The starting design is an 83-residue minibinder that lays two helices against a putative Fis-like DNA-binding protein from Wenzhouxiangella sp.

Target: MSKLNGSGSCLHEFVRSVVDQYLEDMGETPPDNLHEVLIAEVERPLIETVLGRTGGNQSRSAEILGITRATLRNRIQRYKINLHEQ

Starting design: SRYRQNTLTLLRAMLQQGLEAYKRSGDPMFKDIMIGAGARFARVVGPAVDRPGRRFIDALEADASVDELRRLLRELFEAADNA

The two are predicted to dock like this:
């Protein structure tokens, strides 16, 4: 089944499975960091991959990502992305 | 703290489900997710898991087999449980 949906299905299933397991493991305890942590760990490799493809060009990377340069700079700082690998 | 505990619970789920997604697809994005989540897990737990955390991340970077990655992840979680 999942093979017919390709790689997009793989990411979709990963996110669903992480959220399902996390909520099950939390039980009745209200979660308070799911969006922050999950999005950060998925977004970090997205940003790193684009920066790698552009040789660290932040203007071009922001264009590819569809975000502002200011937002990209904020993510690089927040996620502690290593820029020397340009 | 609750934030720390909730973060560890989420990171465990991301590492376990990341390994299964990597096994199924071979997509290196899941390896990259596990490296990041593994590093954060080790930082949040602290020095008790420095060695098993490094072993797991080194194995990811060396393209170790899924069976070896599963064993190393189990060792990491056991070390964290004993900390």
């Amino acid at each position: 089944m999942s093979k017919l949906n390709g790689s997009g299905s793989c990411l979709h299933e990963f996110v669903r499975s992480v959220v399902d397991q996390y909520l099950e493991d939390m039980g009745e305890t209200p979660p308070d960091n799911l969006h922050e942590v999950l999005i950060a760990e998925v977004e970090r490799p997205l940003i790193e991959t684009v920066l790698g493809r552009t040789g660290g060009n932040q203007s071009r990377s922001a264009e590819i990502l569809g975000i502002t340069r200011a937002t990209l700079r904020n993510r690089i700082q927040r996620y502690k992305i290593n820029l020397h690998e340009q | 703290s609750r934030y720390r505990q909730n973060t560890l619970t989420l990171l465990r789920a991301m590492l376990q489900q990341g390994l299964e997604a990597y096994k199924r697809s071979g997509d290196p994005m899941f390896k990259d997710i596990m490296i990041g989540a593994g590093a954060r897990f080790a930082r949040v737990v602290g020095p008790a898991v420095d060695r098993p955390g490094r072993r797991f991340i080194d194995a990811l970077e060396a393209d170790a087999s899924v069976d070896e990655l599963r064993r190393l992840l189990r060792e990491l979680f056991e070390a964290a449980d004993n900390a």

The binder's first helix makes most of the contacts. Its early residues meet target D32, N33 and E36, and its middle covers a hydrophobic patch that includes target V18, Y22, L34, V37 and L38. The second helix reaches target F14 and the stretch from E41 to P45. Every structure and outcome here comes from a prediction model, not from measurement.

Each round tests swaps in the binder against the incumbent, the best design so far.

Problem: Binder Y3 rests on target N33 and hydrogen-bonds to E36, while binder M29 has no steady partner. What does Y3A/M29I do?

Solution: Predicted binding is about the same, so the starting design stays. A3 only grazes target D32 and N33, and I29 touches P45. Either the tyrosine contributes little or the new contact offsets its loss.

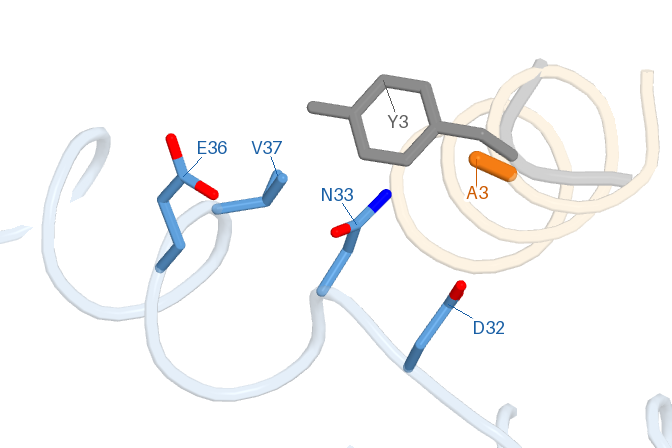
Y3A near target D32, N33 and E36, with the old side chain gray, the new one orange and target residues blue. Here and below, any dashes link polar atoms that lie close in one sampled model; the description keeps to bonds found in a majority of the models.

Problem: Binder N6 hydrogen-bonds to target D32 and touches M26, and binder T9 lies against target Y22 and M26. How does N6Q/T9A fare?

Solution: It is expected to be a weaker binder. Q6 keeps target M26 but loses the hydrogen bond, and A9 reaches only Y22. Glutamine may be too long to bond where asparagine does.

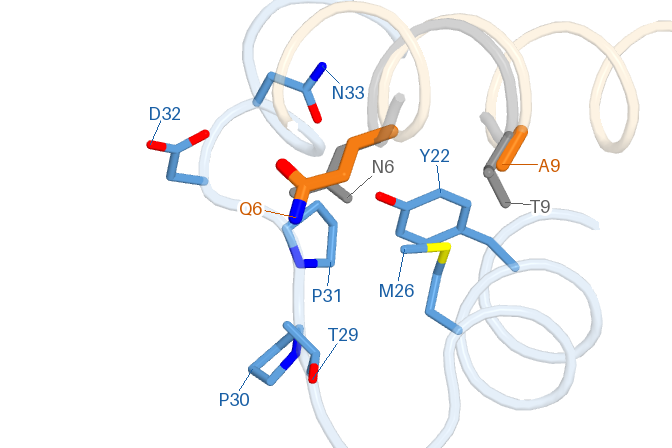
N6Q/T9A beside target Y22, M26 and D32.

Problem: In the second helix, binder F30 contacts target C10, L11 and F14, while binder A37 grazes target E41. What follows from F30Y/A37H?

Solution: A weaker binder is expected. Y30 retains only target F14, H37 finds no steady partner, and first-helix contacts rearrange. The added hydroxyl may suit this nonpolar patch poorly.

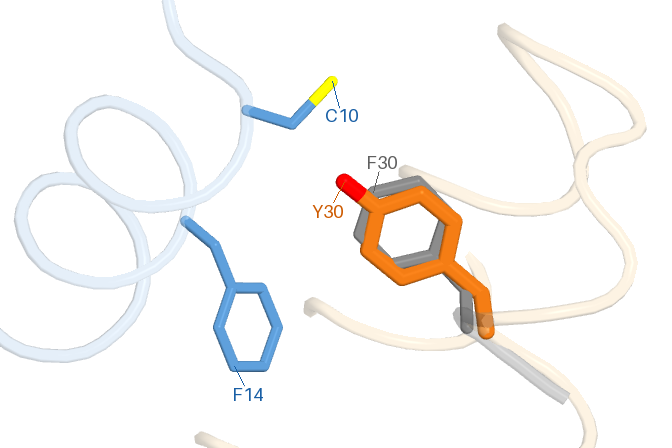
F30Y near target C10 and F14, with the old binder laid onto the new pose.

Problem: N6Q/T9V revisits the binder pair around target Y22, M26 and D32. What happens with valine at position 9?

Solution: This too is expected to be a weaker binder. V9 preserves the threonine's contacts, but Q6 again lacks the bond to target D32, making the shared glutamine the likelier cause.

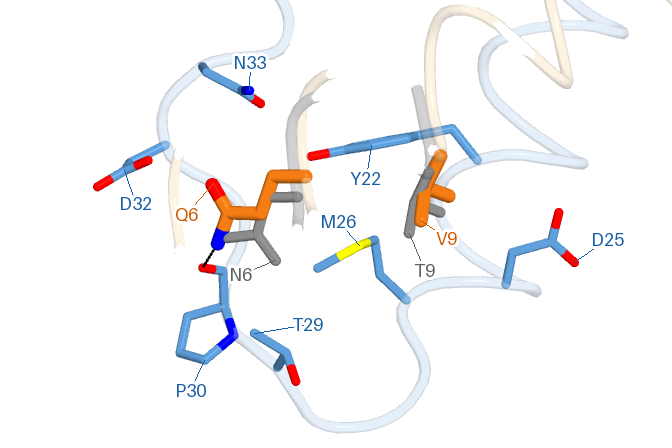
N6Q/T9V beside target Y22, M26 and D32.

Problem: Binder T7 hydrogen-bonds to target N33, and binder I33 sits against target F14 and V42. How does T7D/I33V compare?

Solution: The variant is expected to bind more weakly. D7 keeps its bond, but the shorter V33 misses target V42, and binder Y3 loses its partners. Placing a negative charge near target D32 and E36 may also cost something.

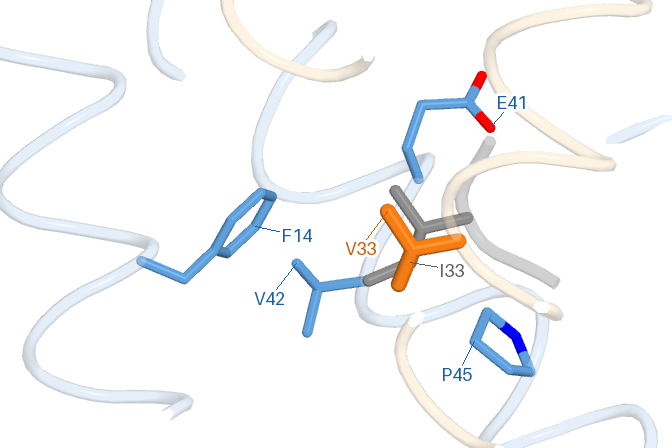
I33V with target F14 and V42.

Problem: Binder Y3 meets target N33 and E36, and binder N6 meets target M26 and D32. What comes of Y3R/N6S?

Solution: It is expected to be a stronger binder and becomes the incumbent. R3 forms a salt bridge with target D32, while S6 hydrogen-bonds to target Y22, N33 and the backbone of D32. A positive charge and a compact hydroxyl plausibly suit this acidic loop, though neither swap is tested alone.

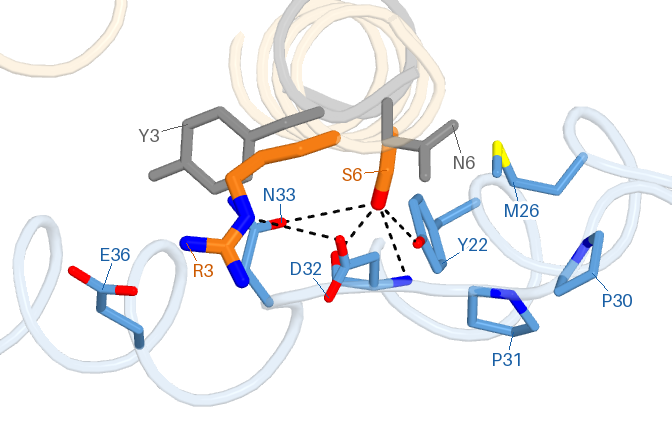
Y3R/N6S among target Y22, D32, N33 and E36.

Problem: Binder A13 nestles against target V18 and Q21, and binder G18 brushes target F14. What is the effect of A13T/G18F?

Solution: A far weaker binder is expected. The model cannot place it reliably, so there are no new contacts to trust. Both swaps add bulk, and crowding is one possible explanation.

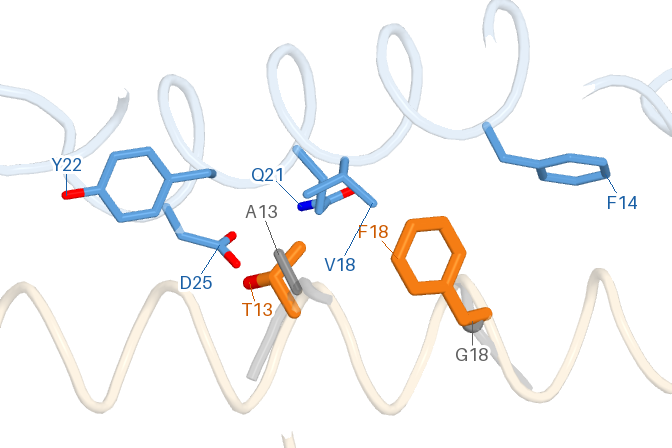
A13T/G18F near target F14, V18 and Q21.

Problem: Binder L10 sits among target Y22, L34, V37 and L38, a helical turn from binder A13 at target V18 and Q21. What about L10M/A13L?

Solution: The result is expected to be a weaker binder. M10 adds target V18, and L13 trades V18 for Y22, but binder S6 loses its hold on target D32. The longer side chains may nudge the helix away from the loop.

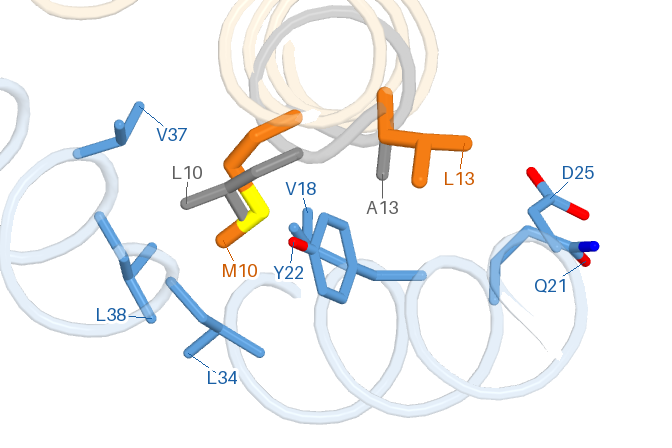
L10M/A13L against target V18, Q21, Y22, L34, V37 and L38.

Problem: Binder R3 pairs with target D32, and binder G36 lies just within reach of target E41 and R44. How does R3L/G36Y turn out?

Solution: It is expected to be a weaker binder. Y36 hydrogen-bonds to target E41 and R44, but L3 merely leans on N33, and both the salt bridge and binder S6's contacts with target D32 vanish. The losses at the loop apparently outweigh the gains.

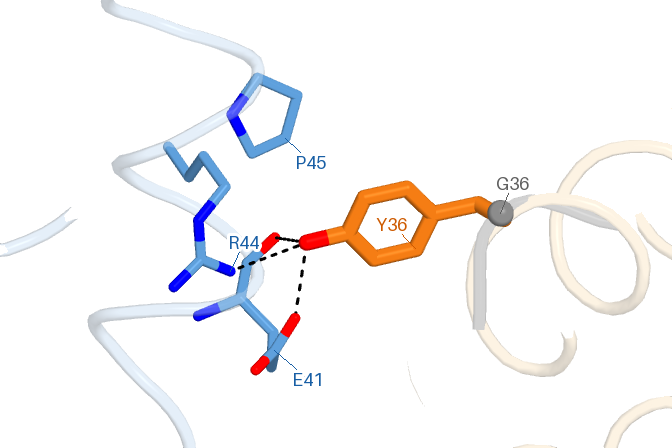
G36Y near target E41 and R44, with the old binder laid onto the new pose.

Problem: R3K/L11G replaces the binder arginine paired with target D32 and a leucine touching target V37. Which way does the prediction move?

Solution: Toward a weaker binder. K3 keeps the charge yet only skims target D32 and N33, and G11 has no steady contact. Lysine may lack the necessary reach, and glycine tends to destabilize helices.

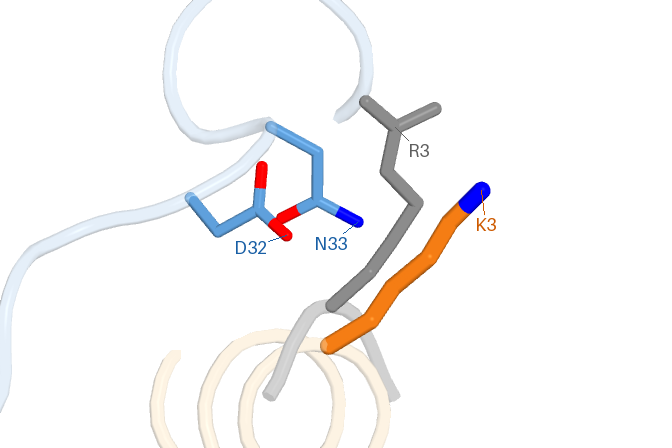
R3K beside target D32 and N33.

Problem: Binder S6 bonds to target Y22, N33 and the D32 backbone, and binder L10 occupies the hydrophobic patch. What does S6R/L10I bring?

Solution: It is expected to be a much weaker binder. R6 pairs with target D32, but the serine's hydrogen bonds and binder R3's salt bridge disappear, and I10 misses target L38. The new arginine seems to displace a more useful arrangement.

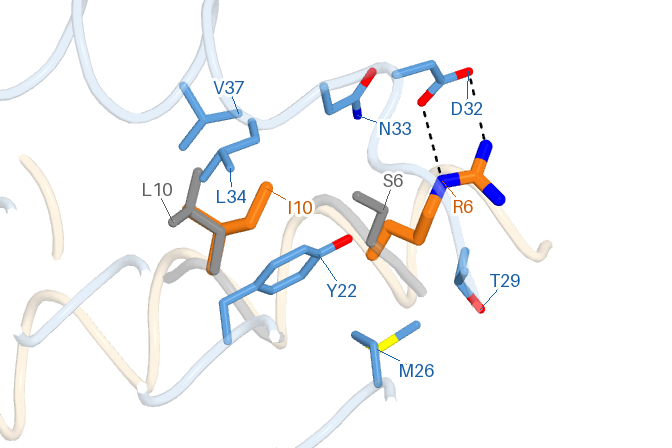
S6R/L10I among target Y22, M26, D32, N33, L34 and V37.

Problem: Binder L10 contacts target Y22, L34, V37 and L38. Binder R40 pairs with target E41 but lies near the like-charged R44. How does L10V/R40H fare?

Solution: A stronger binder is expected, and it takes over as incumbent. V10 keeps the leucine's partners, and H40 rests against target E41 and hydrogen-bonds to it. Binder R3 adds a salt bridge to target E36, though binder S6 lets go of D32. Closer seating of the helix, reduced repulsion from target R44, or both could explain the gain.

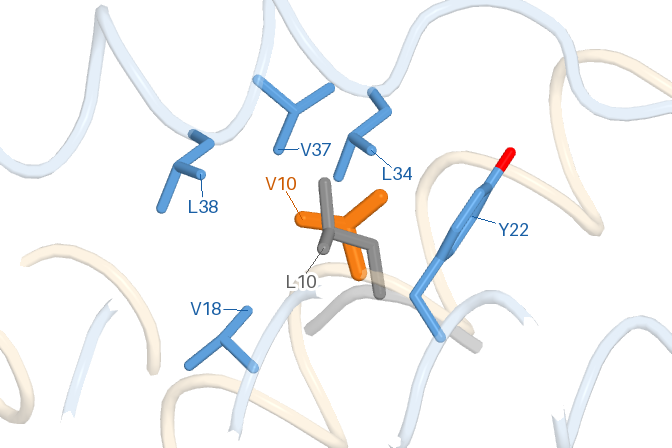
L10V among target Y22, L34, V37 and L38.

Problem: Binder R3 now pairs with target D32 and E36, and binder A37 has a backbone hydrogen bond with target E41. What happens with R3Y/A37K?

Solution: This is expected to be a far weaker binder. The pose moves, and Y3 lies along target N33, E36 and V37 without the salt bridges. K37 pairs with target E41 but approaches R44, so lost attraction and new repulsion may both contribute.

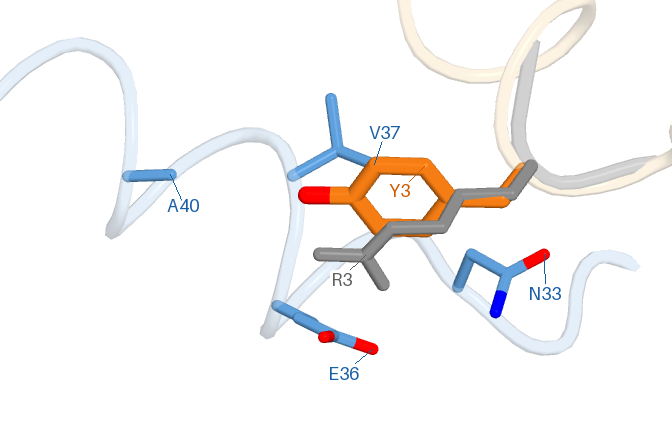
R3Y near target N33, E36 and V37, with the old binder laid onto the new pose.

Problem: Binder S6 bonds to target Y22 and N33 and touches M26, while binder V10 fills the hydrophobic patch. What results from S6L/V10L?

Solution: A much weaker binder is expected, with no dependable placement on the target. Earlier incumbents accommodate L10, so suspicion falls on L6, which is bulky and has no side-chain hydrogen bonds to offer.

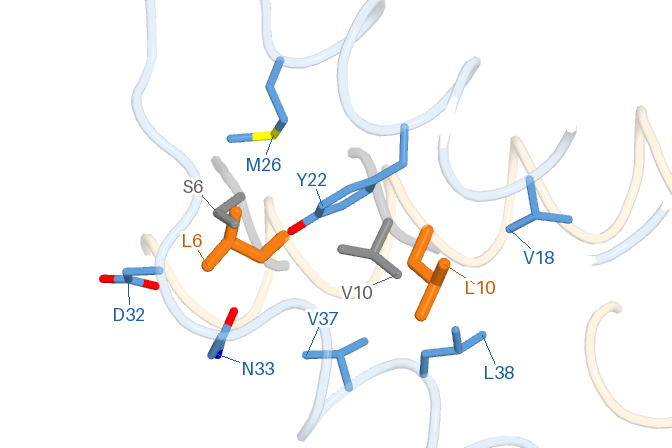
S6L/V10L near target Y22, M26, N33, V37 and L38.

Problem: Binder H40 bonds to target E41, and binder R43 sits close to the positive target R44. How does H40R/R43E compare?

Solution: It is expected to be a weaker binder. R40 regains its salt bridge, E43 finds no steady partner, and binder L11 loses target E41. This hints that histidine suits position 40, although the contacts do not settle the cause.

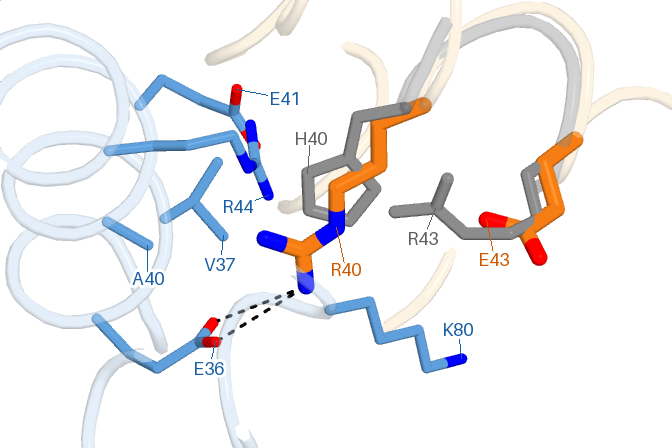
H40R/R43E near target E41 and R44.

Problem: Binder T7 bonds to target N33 and touches V37. Binder Q17 lies across target F14, S17 and V18 and bonds to Q21. What does T7S/Q17N do?

Solution: The shortened pair is expected to make a weaker binder. S7 keeps target N33 but loses V37, and neither N17 nor binder Q16 bonds to target Q21. The lost methyl group and the reduced reach probably both matter.

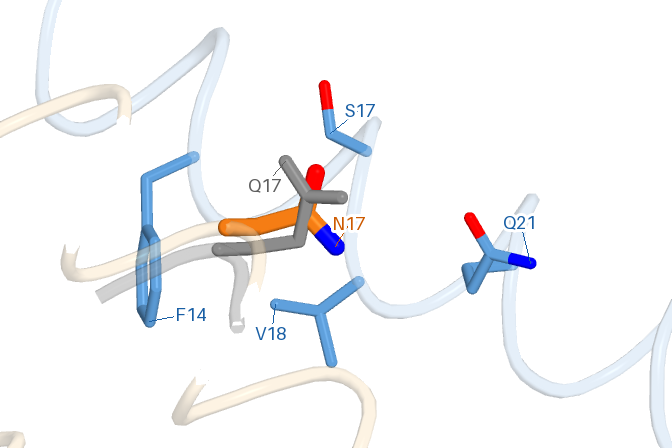
Q17N with target F14, S17, V18 and Q21.

Problem: Binder Q17 bonds to target Q21, and both it and binder G18 lie by target F14. What follows from Q17L/G18Y?

Solution: A far weaker binder is expected, and the model settles on no reliable pose. Both variants with a ring at position 18 behave this way, suggesting little room there, though L17 also cannot make glutamine's hydrogen bond.

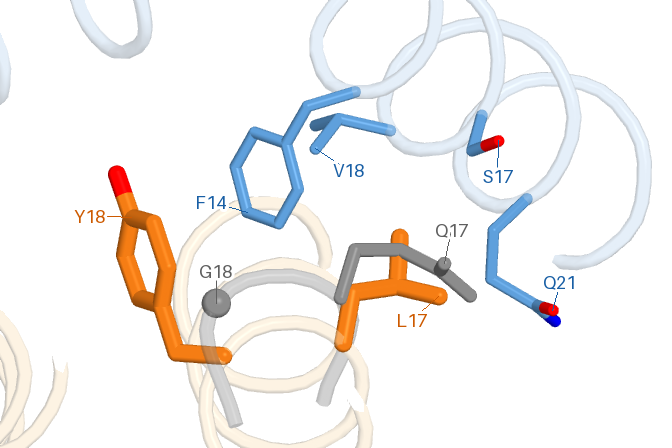
Q17L/G18Y near target F14, S17, V18 and Q21.

Problem: Binder S6 bonds to target Y22 and N33, and binder S25 touches target C10. How does S6A/S25D turn out?

Solution: It is expected to be a weaker binder. Binder D25 still touches target C10, but A6 keeps only M26, and binder V10 slips off target L38. Small size alone seems insufficient at position 6 without the hydroxyl.

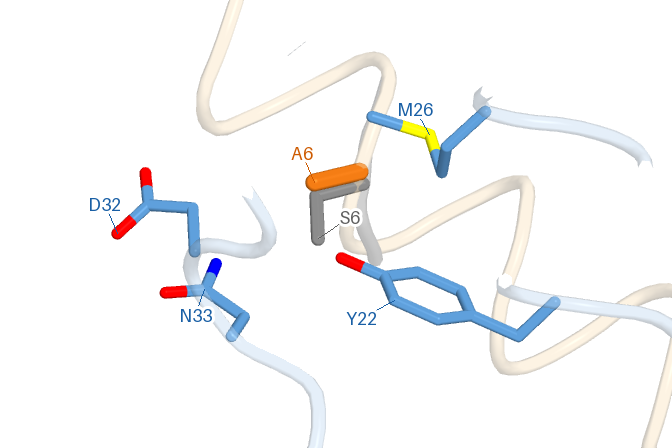
S6A among target Y22, M26, D32 and N33.

The best design overall carries Y3R/N6S/L10V/R40H. It is expected to be a far stronger binder than the start, and its interface is predicted with confidence.

Final design: SRRRQSTLTVLRAMLQQGLEAYKRSGDPMFKDIMIGAGAHFARVVGPAVDRPGRRFIDALEADASVDELRRLLRELFEAADNA

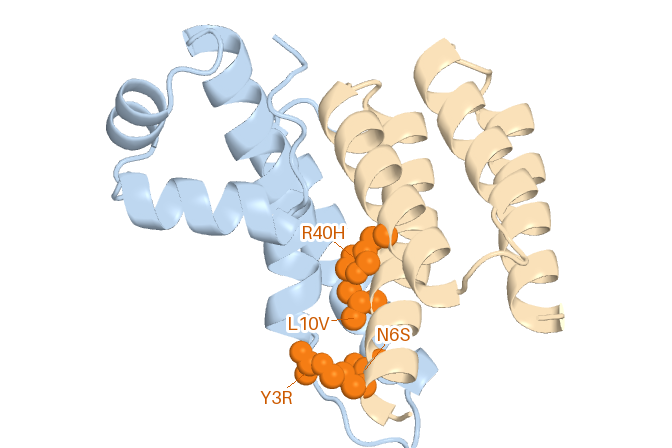
The final complex, with the target pale blue, the binder pale orange and side chains that differ from the start as orange spheres.

Because the swaps come in pairs, preferences at single positions remain inferences. At the target's acidic loop, the predictions favor arginine at binder position 3 to reach D32 and E36, serine at 6 to bond with Y22 and N33, and threonine at 7 to span N33 and V37. Along the hydrophobic face, they favor a compact valine at 10 and alanine at 13, with binder L11 and M14 retained and glutamine at 17 reaching target Q21. In the second helix, they favor nonpolar F30 and I33 against target F14, and histidine at 40 beside target E41.

The predictions disfavor long or nonpolar side chains at binder position 6, aromatic rings at 18, and probably extra positive charge near target R44. Above all, they disfavor new contacts that come at the expense of the polar network around target D32 and N33.